Nanobody recognition of a HEPN domain-containing protein

The target is a HEPN domain-containing protein: MNRAFKKCLENKKIAPSPHAKSLVKKELSVAEQDLAEARDRLQNERYKYATINSYYAAFHAARALLYSKGLRERSHYCLSVAIEALFVETGELEARFLRDLNNLMSLREKADYGGSFSREAALLCVHYAEEFLERSRSITLK

The starting binder is a nanobody: DVQLQESGGGLVQAGGSLRLSCAASGSISSFLVMGWWRQAPGKEREFVARIIMLVVEDLADSVKGRFTISIDSAENTLALQMNRLKPEDTAVYYCFAQTDGSYWGQGTQVTVSS

The two are predicted to dock like this:
């Protein structure tokens, strides 16, 4: 088992939640709203905010995956760790999607501290979020 | 150190059932994860089922609806009920426990004849 996942469980940053499975569709709906906002921001040349909304679309799509297993996260880091342990290591999710999620997390952090964002970078972020959300829907909705 | 001992493997016809059991030397109430992995000849070890923090059951898609995982705290055992067995379920089944470290049983052979 992944040592980081063990630590997330020990520290209760990933924990069972009896209502998590009932929130999967809500998380997917929030992800779709964030993606729609990201596309709108991209179209209006607000590239920083298109990037931020792309991350949150992927974040909520990742939460939907985790919630489908009956677990909740208490940190963005442990969410990523749990996706690796529960979906990538089992073969349910292709490794590139985890890499894309982690890249989006890093770019969102840069956006929070005043980083410069190009149209091309924002386009890539929206594309990553689109693919991630579609894959998350296909796994969680059967 | 945790010692894990599997039992219940054997030969069964397709469509049949088997129940695997794993006895643990440590208290399973302190385990983070317990579960079953399997390895068929010529294949990599693959995930079958696990229980996370005693309550969250996670099963591989290939066994959902056919296999059930459970813990008996009083007997300090993990069980895998395997129903509607198929020849592709043929493998060595390993009990796994995650505590302060990772522990594996020796494995038990399950053979499903067609």
């Amino acid at each position: 088992m992944n040592r980081a996942f063990k630590k997330c469980l020990e520290n209760k940053k990933i924990a069972p939640s009896p209502h998590a499975k009932s929130l999967v569709k809500k998380e997917l709906s929030v992800a779709e709203q964030d993606l729609a906002e990201a596309r709108d921001r991209l179209q209006n040349e607000r590239y920083k905010y298109a990037t931020i909304n792309s991350y949150y679309a992927a974040f909520h799509a990742a939460r939907a995956l985790l919630y489908s297993k009956g677990l909740r996260e208490r940190s963005h880091y442990c969410l990523s760790v749990a996706i690796e342990a529960l979906f990538v290591e089992t073969g349910e999710l292709e490794a590139r999607f985890l890499r894309d999620l982690n890249n989006l997390m890093s770019l969102r952090e840069k956006a929070d501290y005043g980083g410069s964002f190009s149209r091309e970078a924002a386009l890539l972020c929206v594309h990553y979020a689109e693919e991630f959300l579609e894959r998350s829907r296909s796994i969680t909705l059967k | 150190d945790v010692q894990l001992q599997e039992s219940g493997g054997g030969l069964v016809q397709a469509g049949g059932s088997l129940r695997l059991s794993c006895a643990a030397s440590g208290s399973i109430s302190s385990f983070l994860v317990m579960g079953w992995w399997r390895q068929a000849p010529g294949k990599e070890r693959e995930f079958v089922a696990r229980i996370i923090m005693l309550v969250v059951e996670d099963l591989a898609d290939s066994v959902k609806g056919r296999f059930t995982i459970s813990i008996d705290s009083a007997e300090n055992t993990l069980a895998l009920q395997m129903n509607r067995l198929k020849p592709e379920d043929t493998a060595v089944y390993y009990c796994f426990a995650q505590t302060d470290g990772s522990y594996w049983g020796q494995g038990t052979q399950v053979t499903v004849s067609s």

Residues are numbered sequentially along each chain, not by an antibody scheme. All structures and binding outcomes here are computational estimates, and none has been measured.

The site spans helices, strands and loops. The binder's CDR1 and CDR3 loops meet the target's N-terminal region at M1, K6, L9 and E10. CDR2 covers a nonpolar patch formed by target L9, P16 and L71, and makes polar contacts with K69 and the backbone of A85. Framework residue F47 rests against target T90. Each variant is made from the working design, the best so far, and compared with it. All swaps are in the binder.

1. F96V and Q98M alter CDR3, where F96 lies against target M1 and Q98 against M1 and K6. The variant ranks higher and becomes the working design. V96 only grazes M1, while M98 keeps the glutamine's partners. Binder L32 gains contact with target K6, and binder R50 with target L86. Methionine plausibly suits the nonpolar M1 and the hydrocarbon stem of K6 better than an amide does, though neither swap is tested alone.

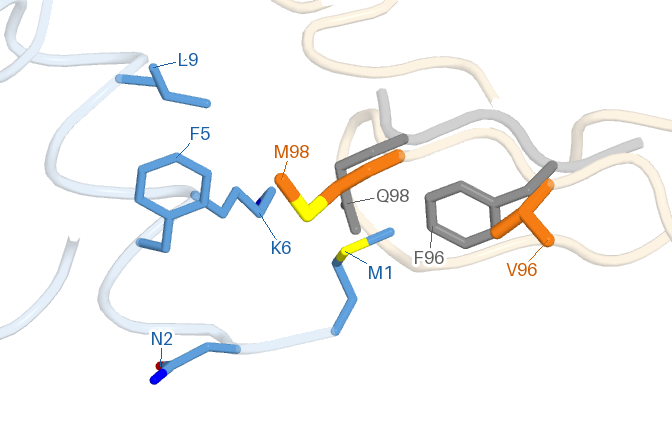
Q98M and F96V near target M1, F5, K6 and L9, with old side chains gray, new ones orange and target residues blue. Throughout, dashed lines are the polar contacts of just the one model drawn; the text follows the consensus of the predictions, so the two can differ.

2. M53L changes a CDR2 residue resting on target L9 and P16, and V96I changes one that brushes M1. Predicted binding is improved, and both swaps are kept. L53 covers the same residues, I96 has no lasting contact, and the hydrogen bond from binder R50 moves from the backbone of target A85 to that of L86. The less flexible leucine may fit the nonpolar patch at a smaller cost in lost motion, but I96 could contribute indirectly.

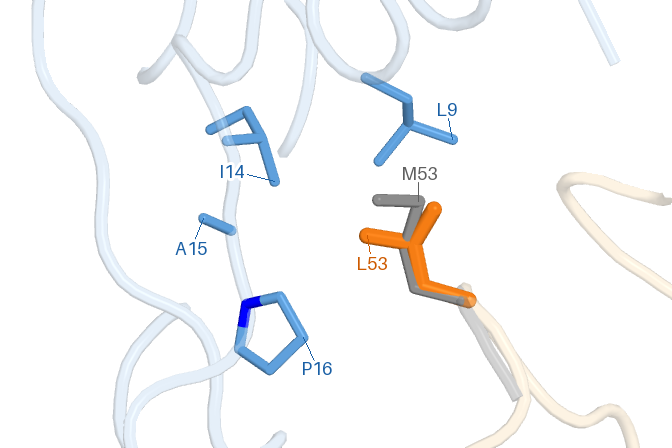
M53L beside target L9, I14, A15 and P16.

3. L32K replaces a CDR1 leucine lying across target K6, L9 and E10, while L53V shortens the side chain on L9 and P16. The variant ranks far lower and is dropped. It cannot be placed reliably on the target, so its contacts are unknown. Lysine might pair with E10, but it would also bring charge close to K6 and the nonpolar L9, and valine may be too short to fill the space at 53.

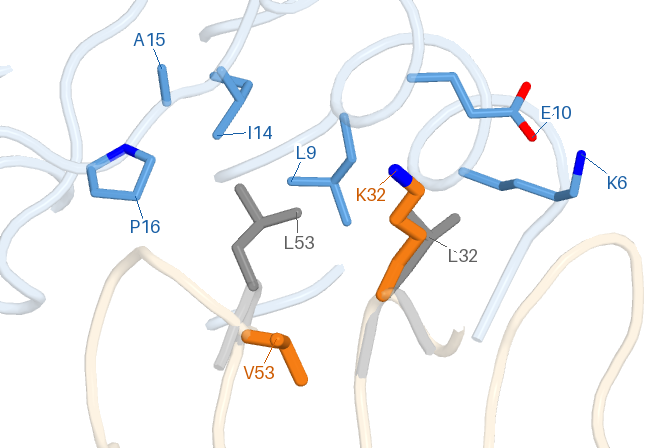
L32K and L53V overlaid on the working design's pose, with target K6, L9, E10 and P16.

4. R50L removes the CDR2 arginine that leans on target L86 and hydrogen-bonds to its backbone, and D100S changes a CDR3 residue at the edge of target K6. The pair comes out far behind in the prediction, leaving the working design in place. No dependable binding geometry emerges. A leucine side chain cannot donate a hydrogen bond, a likely cost, and serine gives up any attraction between the aspartate and K6.

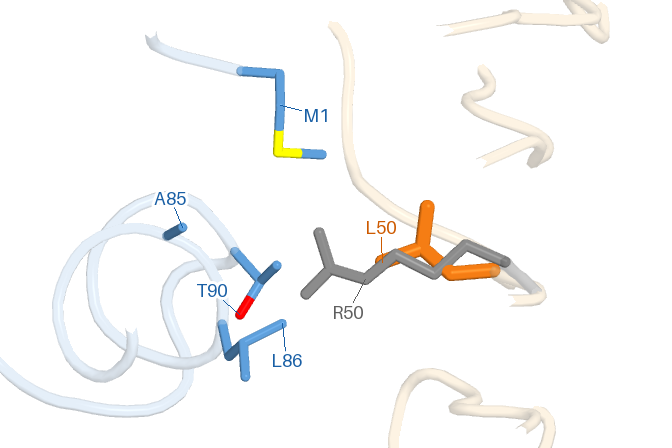
R50L overlaid on the working design's pose, with target A85, L86 and T90.

5. T99I and D100W replace neighbouring CDR3 residues that only skim target K6. This variant ranks far worse and is set aside. Its position on the target is uncertain, and the faint original contacts do not explain so large a drop. The bulkier, nonpolar side chains may reshape the loop, or the lost negative charge may matter.

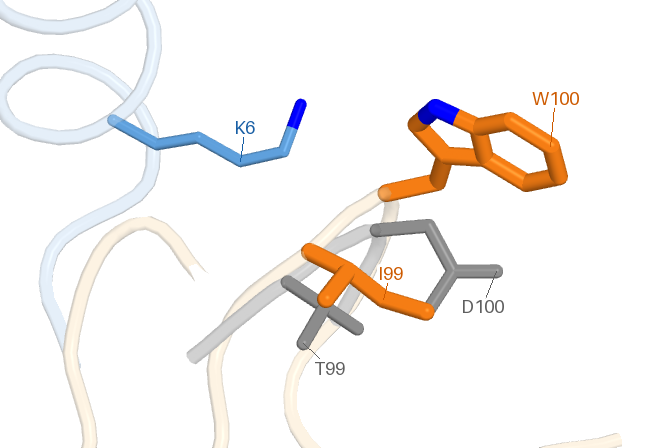
T99I and D100W beside target K6.

6. R50Q changes the arginine bonded to the backbone of target L86, while T99D and D100Q change the residues skimming K6. Predicted binding is greatly reduced, and none of the swaps is kept. The model offers no trustworthy arrangement of the complex. Glutamine can donate a hydrogen bond but may lack arginine's reach, and an aspartate at 99 does not rescue this combination.

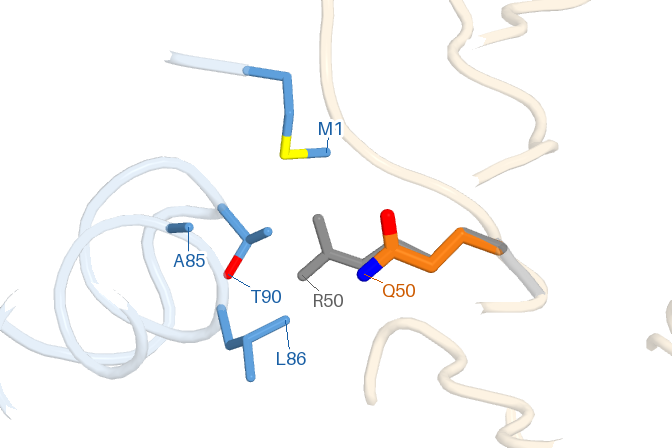
R50Q overlaid on the working design's pose, near target A85, L86 and T90.

7. V55E alters a CDR2 residue on target P16. It comes with T99G, at the fringe of target K6, and G101D, at a CDR3 position with no regular partner. The variant ranks lower and is not retained. E55 still lies against P16, G99 still grazes K6, and D101 finds no partner, so the contacts leave the decline unexplained.

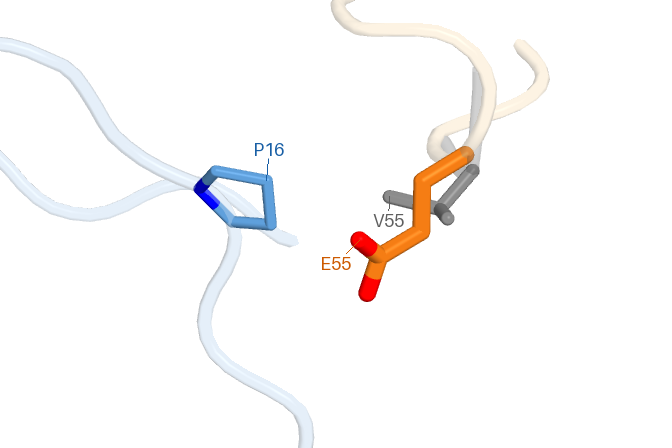
V55E beside target P16.

8. V55E is tried again at target P16, now with E57L, at a CDR2 position without steady contact, and S102N, at a CDR3 position that brushes target M1. The variant comes out ahead in the prediction and becomes the working design. N102 hydrogen-bonds to the backbone of M1, E55 stays on P16, and L57 remains unengaged. The longer reach of asparagine is a plausible source of the gain, though it is not isolated. V55E has now accompanied both a loss and a gain, so its own effect is unclear.

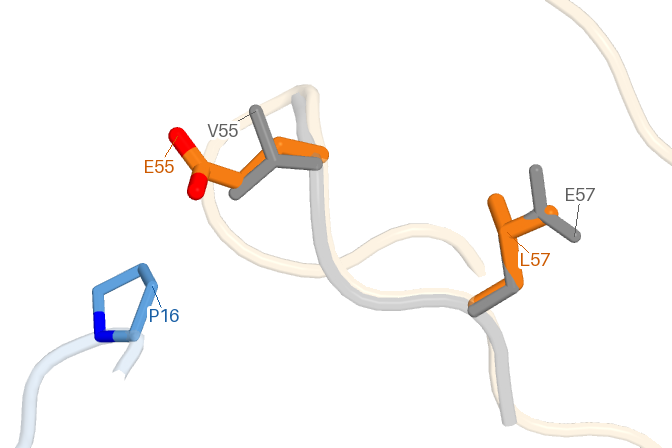
V55E and E57L with target P16.

9. M34V in CDR1 and L54G in CDR2 change residues with no persistent target contact, and T99G removes a side chain at the margin of target K6. The result ranks better, and all three swaps carry forward. V34 and G54 gain no partners and G99 still only grazes K6, so the contacts give no explanation. Smaller residues may help the loops settle into a favorable shape.

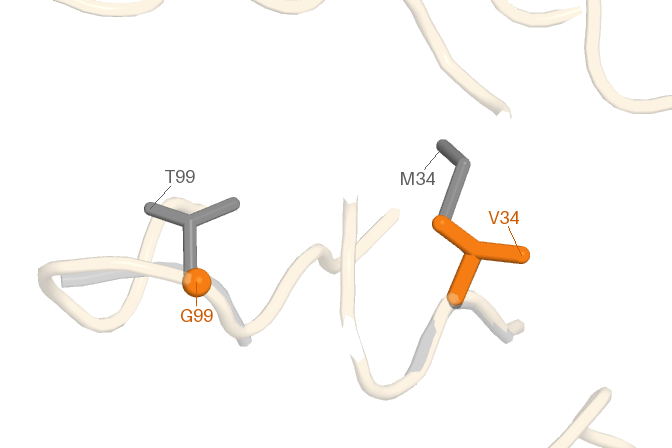
T99G and M34V, with no target residue near enough to be drawn.

10. L53D puts a carboxylate where leucine covers target L9 and P16, and G99F adds a ring where glycine skims K6. The variant ranks far lower and is discarded. D53 keeps P16 but loses L9, and F99 only brushes K6 and E10. Binder I52 settles against target L71, and the R50 hydrogen bond returns from L86 to A85. Stripping water from a charge on a nonpolar patch is probably costly, although phenylalanine may also disturb CDR3.

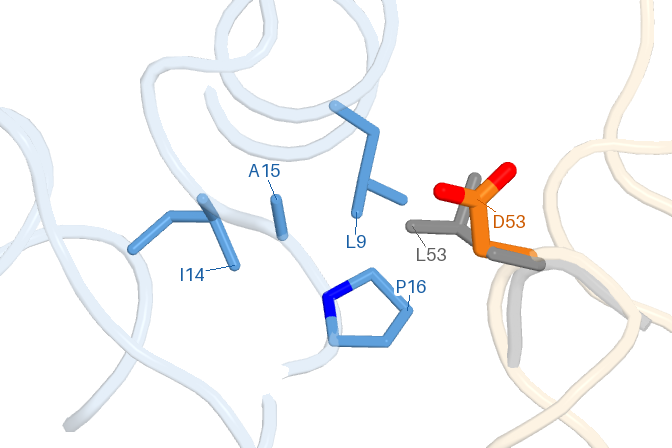
L53D beside target L9, I14, A15 and P16.

11. M98S shortens a side chain that by now lies against target M1, F5 and K6, while G99V enlarges its neighbour at the edge of K6. Predicted binding is reduced, so the working design stands. S98 reaches only M1, and V99 makes glancing contact with K6 and E10. Lost packing against F5 and K6 is the likeliest cause, with a possible contribution from the stiffer valine.

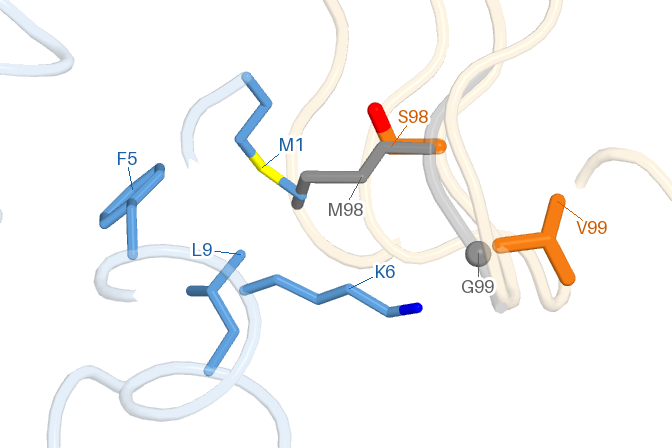
M98S and G99V near target M1, F5, K6 and L9.

12. R50I replaces the arginine bonded to target L86, I52V trims a CDR2 residue lightly touching L9, L71 and L86, and N102D replaces the amide bonded to the backbone of M1. The variant falls far behind in the prediction and is dropped. Its placement is too uncertain to assign contacts. Neither isoleucine nor charged aspartate has a side-chain donor, so the loss of these links to the target backbone is a reasonable explanation.

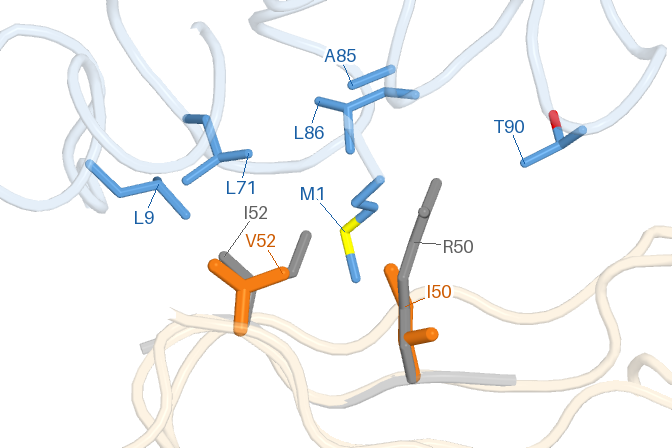
R50I and I52V overlaid on the working design's pose, with target L9, L71, A85 and L86.

13. D100T, G101N and N102D rewrite a stretch of CDR3 in which D100 grazes target K6, G101 has no steady partner and N102 bonds to the backbone of M1. This combination ranks far worse and is not kept. The binder adopts a different pose, with T100 brushing target K21 and neither N101 nor D102 engaged. Losing the M1 bond may contribute, as may replacing the flexible glycine or moving the loop's negative charge.

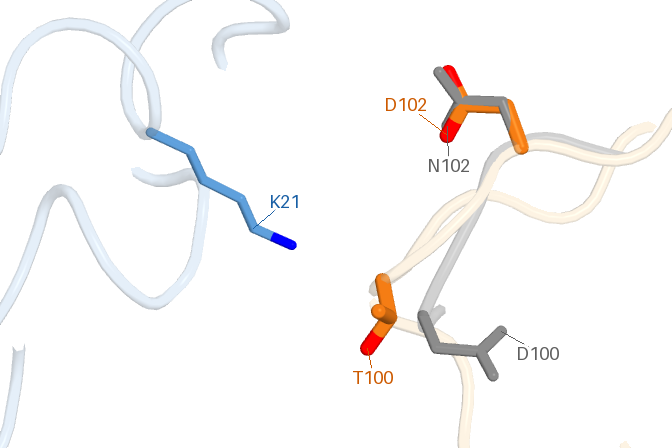
N102D and D100T with target K21, the working design overlaid on the variant's pose.

14. L32F enlarges the residue on target L9 and E10, and M98T shortens the one on M1, F5 and K6. The variant ranks lower, and neither swap is adopted. F32 adds contact with K6, and the backbones of binder G99 and D100 hydrogen-bond to that lysine, but T98 retains only M1. As with serine, a short polar residue at 98 seems to sacrifice useful packing, though F32 may carry its own cost. New contacts do not guarantee a better ranking.

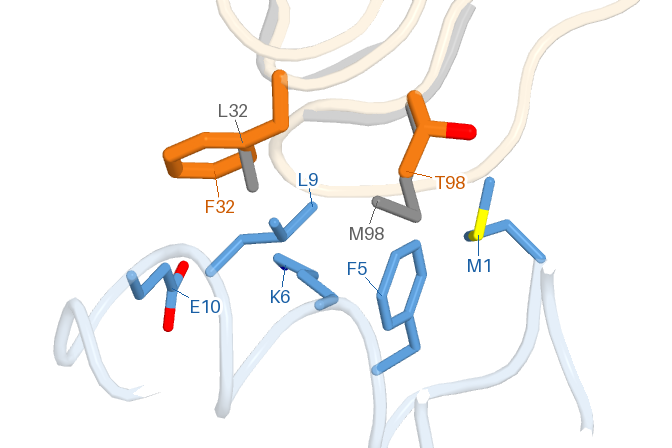
L32F and M98T near target M1, F5, K6, L9 and E10.

15. R50N shortens the residue bonded to target L86, and D58N neutralizes the CDR2 aspartate that forms a salt bridge with target K69. Predicted binding is sharply reduced, and the working design is retained. The pose shifts, leaving N50 without a steady partner, while N58 stays against K69 and hydrogen-bonds to its backbone and to target K21. Binder W37 meets target T90 and E92, and binder I52 meets L71, but binder L32, V33 and F47 lose E10, M1 and T90 respectively. The arginine and the salt bridge may together hold the binder in register.

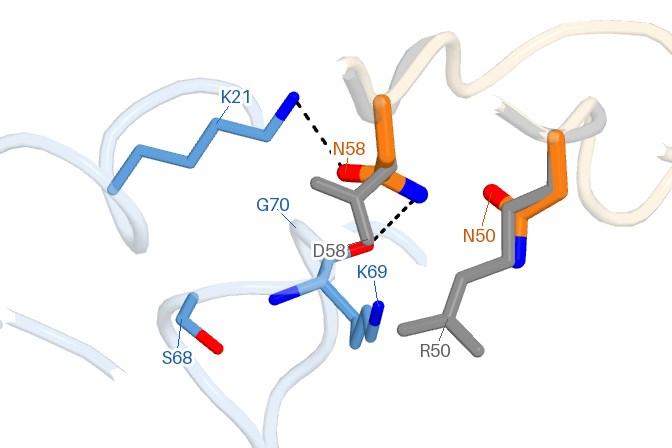
D58N and R50N with target K21, S68, K69 and G70, the working design overlaid on the variant's pose.

The best design is variant 9, which carries M34V, M53L, L54G, V55E, E57L, F96I, Q98M, T99G and S102N. It ranks far above the start, and its predicted interface is moderately confident.

Its sequence is: DVQLQESGGGLVQAGGSLRLSCAASGSISSFLVVGWWRQAPGKEREFVARIILGEVLDLADSVKGRFTISIDSAENTLALQMNRLKPEDTAVYYCIAMGDGNYWGQGTQVTVSS

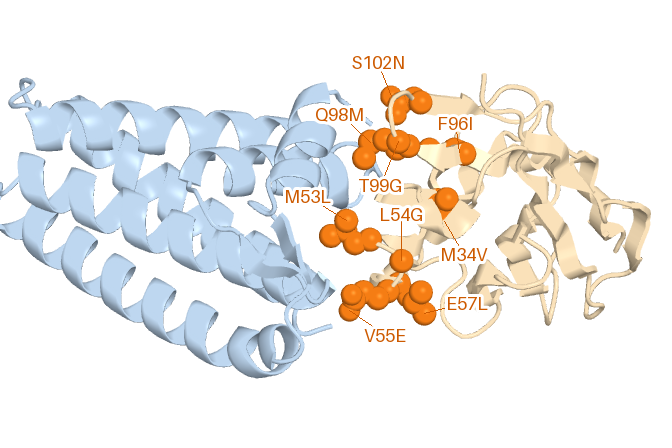
The whole final complex, with the target pale blue, the binder pale orange and side chains that differ from the start as orange spheres.

Against this target, the predictions favor nonpolar packing held in place by well-positioned polar groups. Because every variant combines swaps, the preferences at single positions are inferences. Binder position 98 appears to need a long nonpolar side chain, such as methionine, to span target M1, F5 and K6. Leucine suits position 53, over L9 and P16, and position 32, over L9 and E10. Binder V33, F47 and V56 add packing, although no alternatives are tried there.

The favored polar groups are binder R50, bonded to the backbone of target L86, binder N102, bonded to the backbone of M1, and binder D58, paired with K69. At the rim, binder E55 rests on target P16, and the untested D61 forms a salt bridge with target K142 while lying near the like-charged E92.

The predictions disfavor charged residues at 32 or 53, short polar residues at 98, and aspartate at 102. Every variant that replaces R50 ranks far lower, as does every one that replaces D100, despite its faint contact. Enlarging position 99 never accompanies a gain, so a small residue is the better-supported choice there.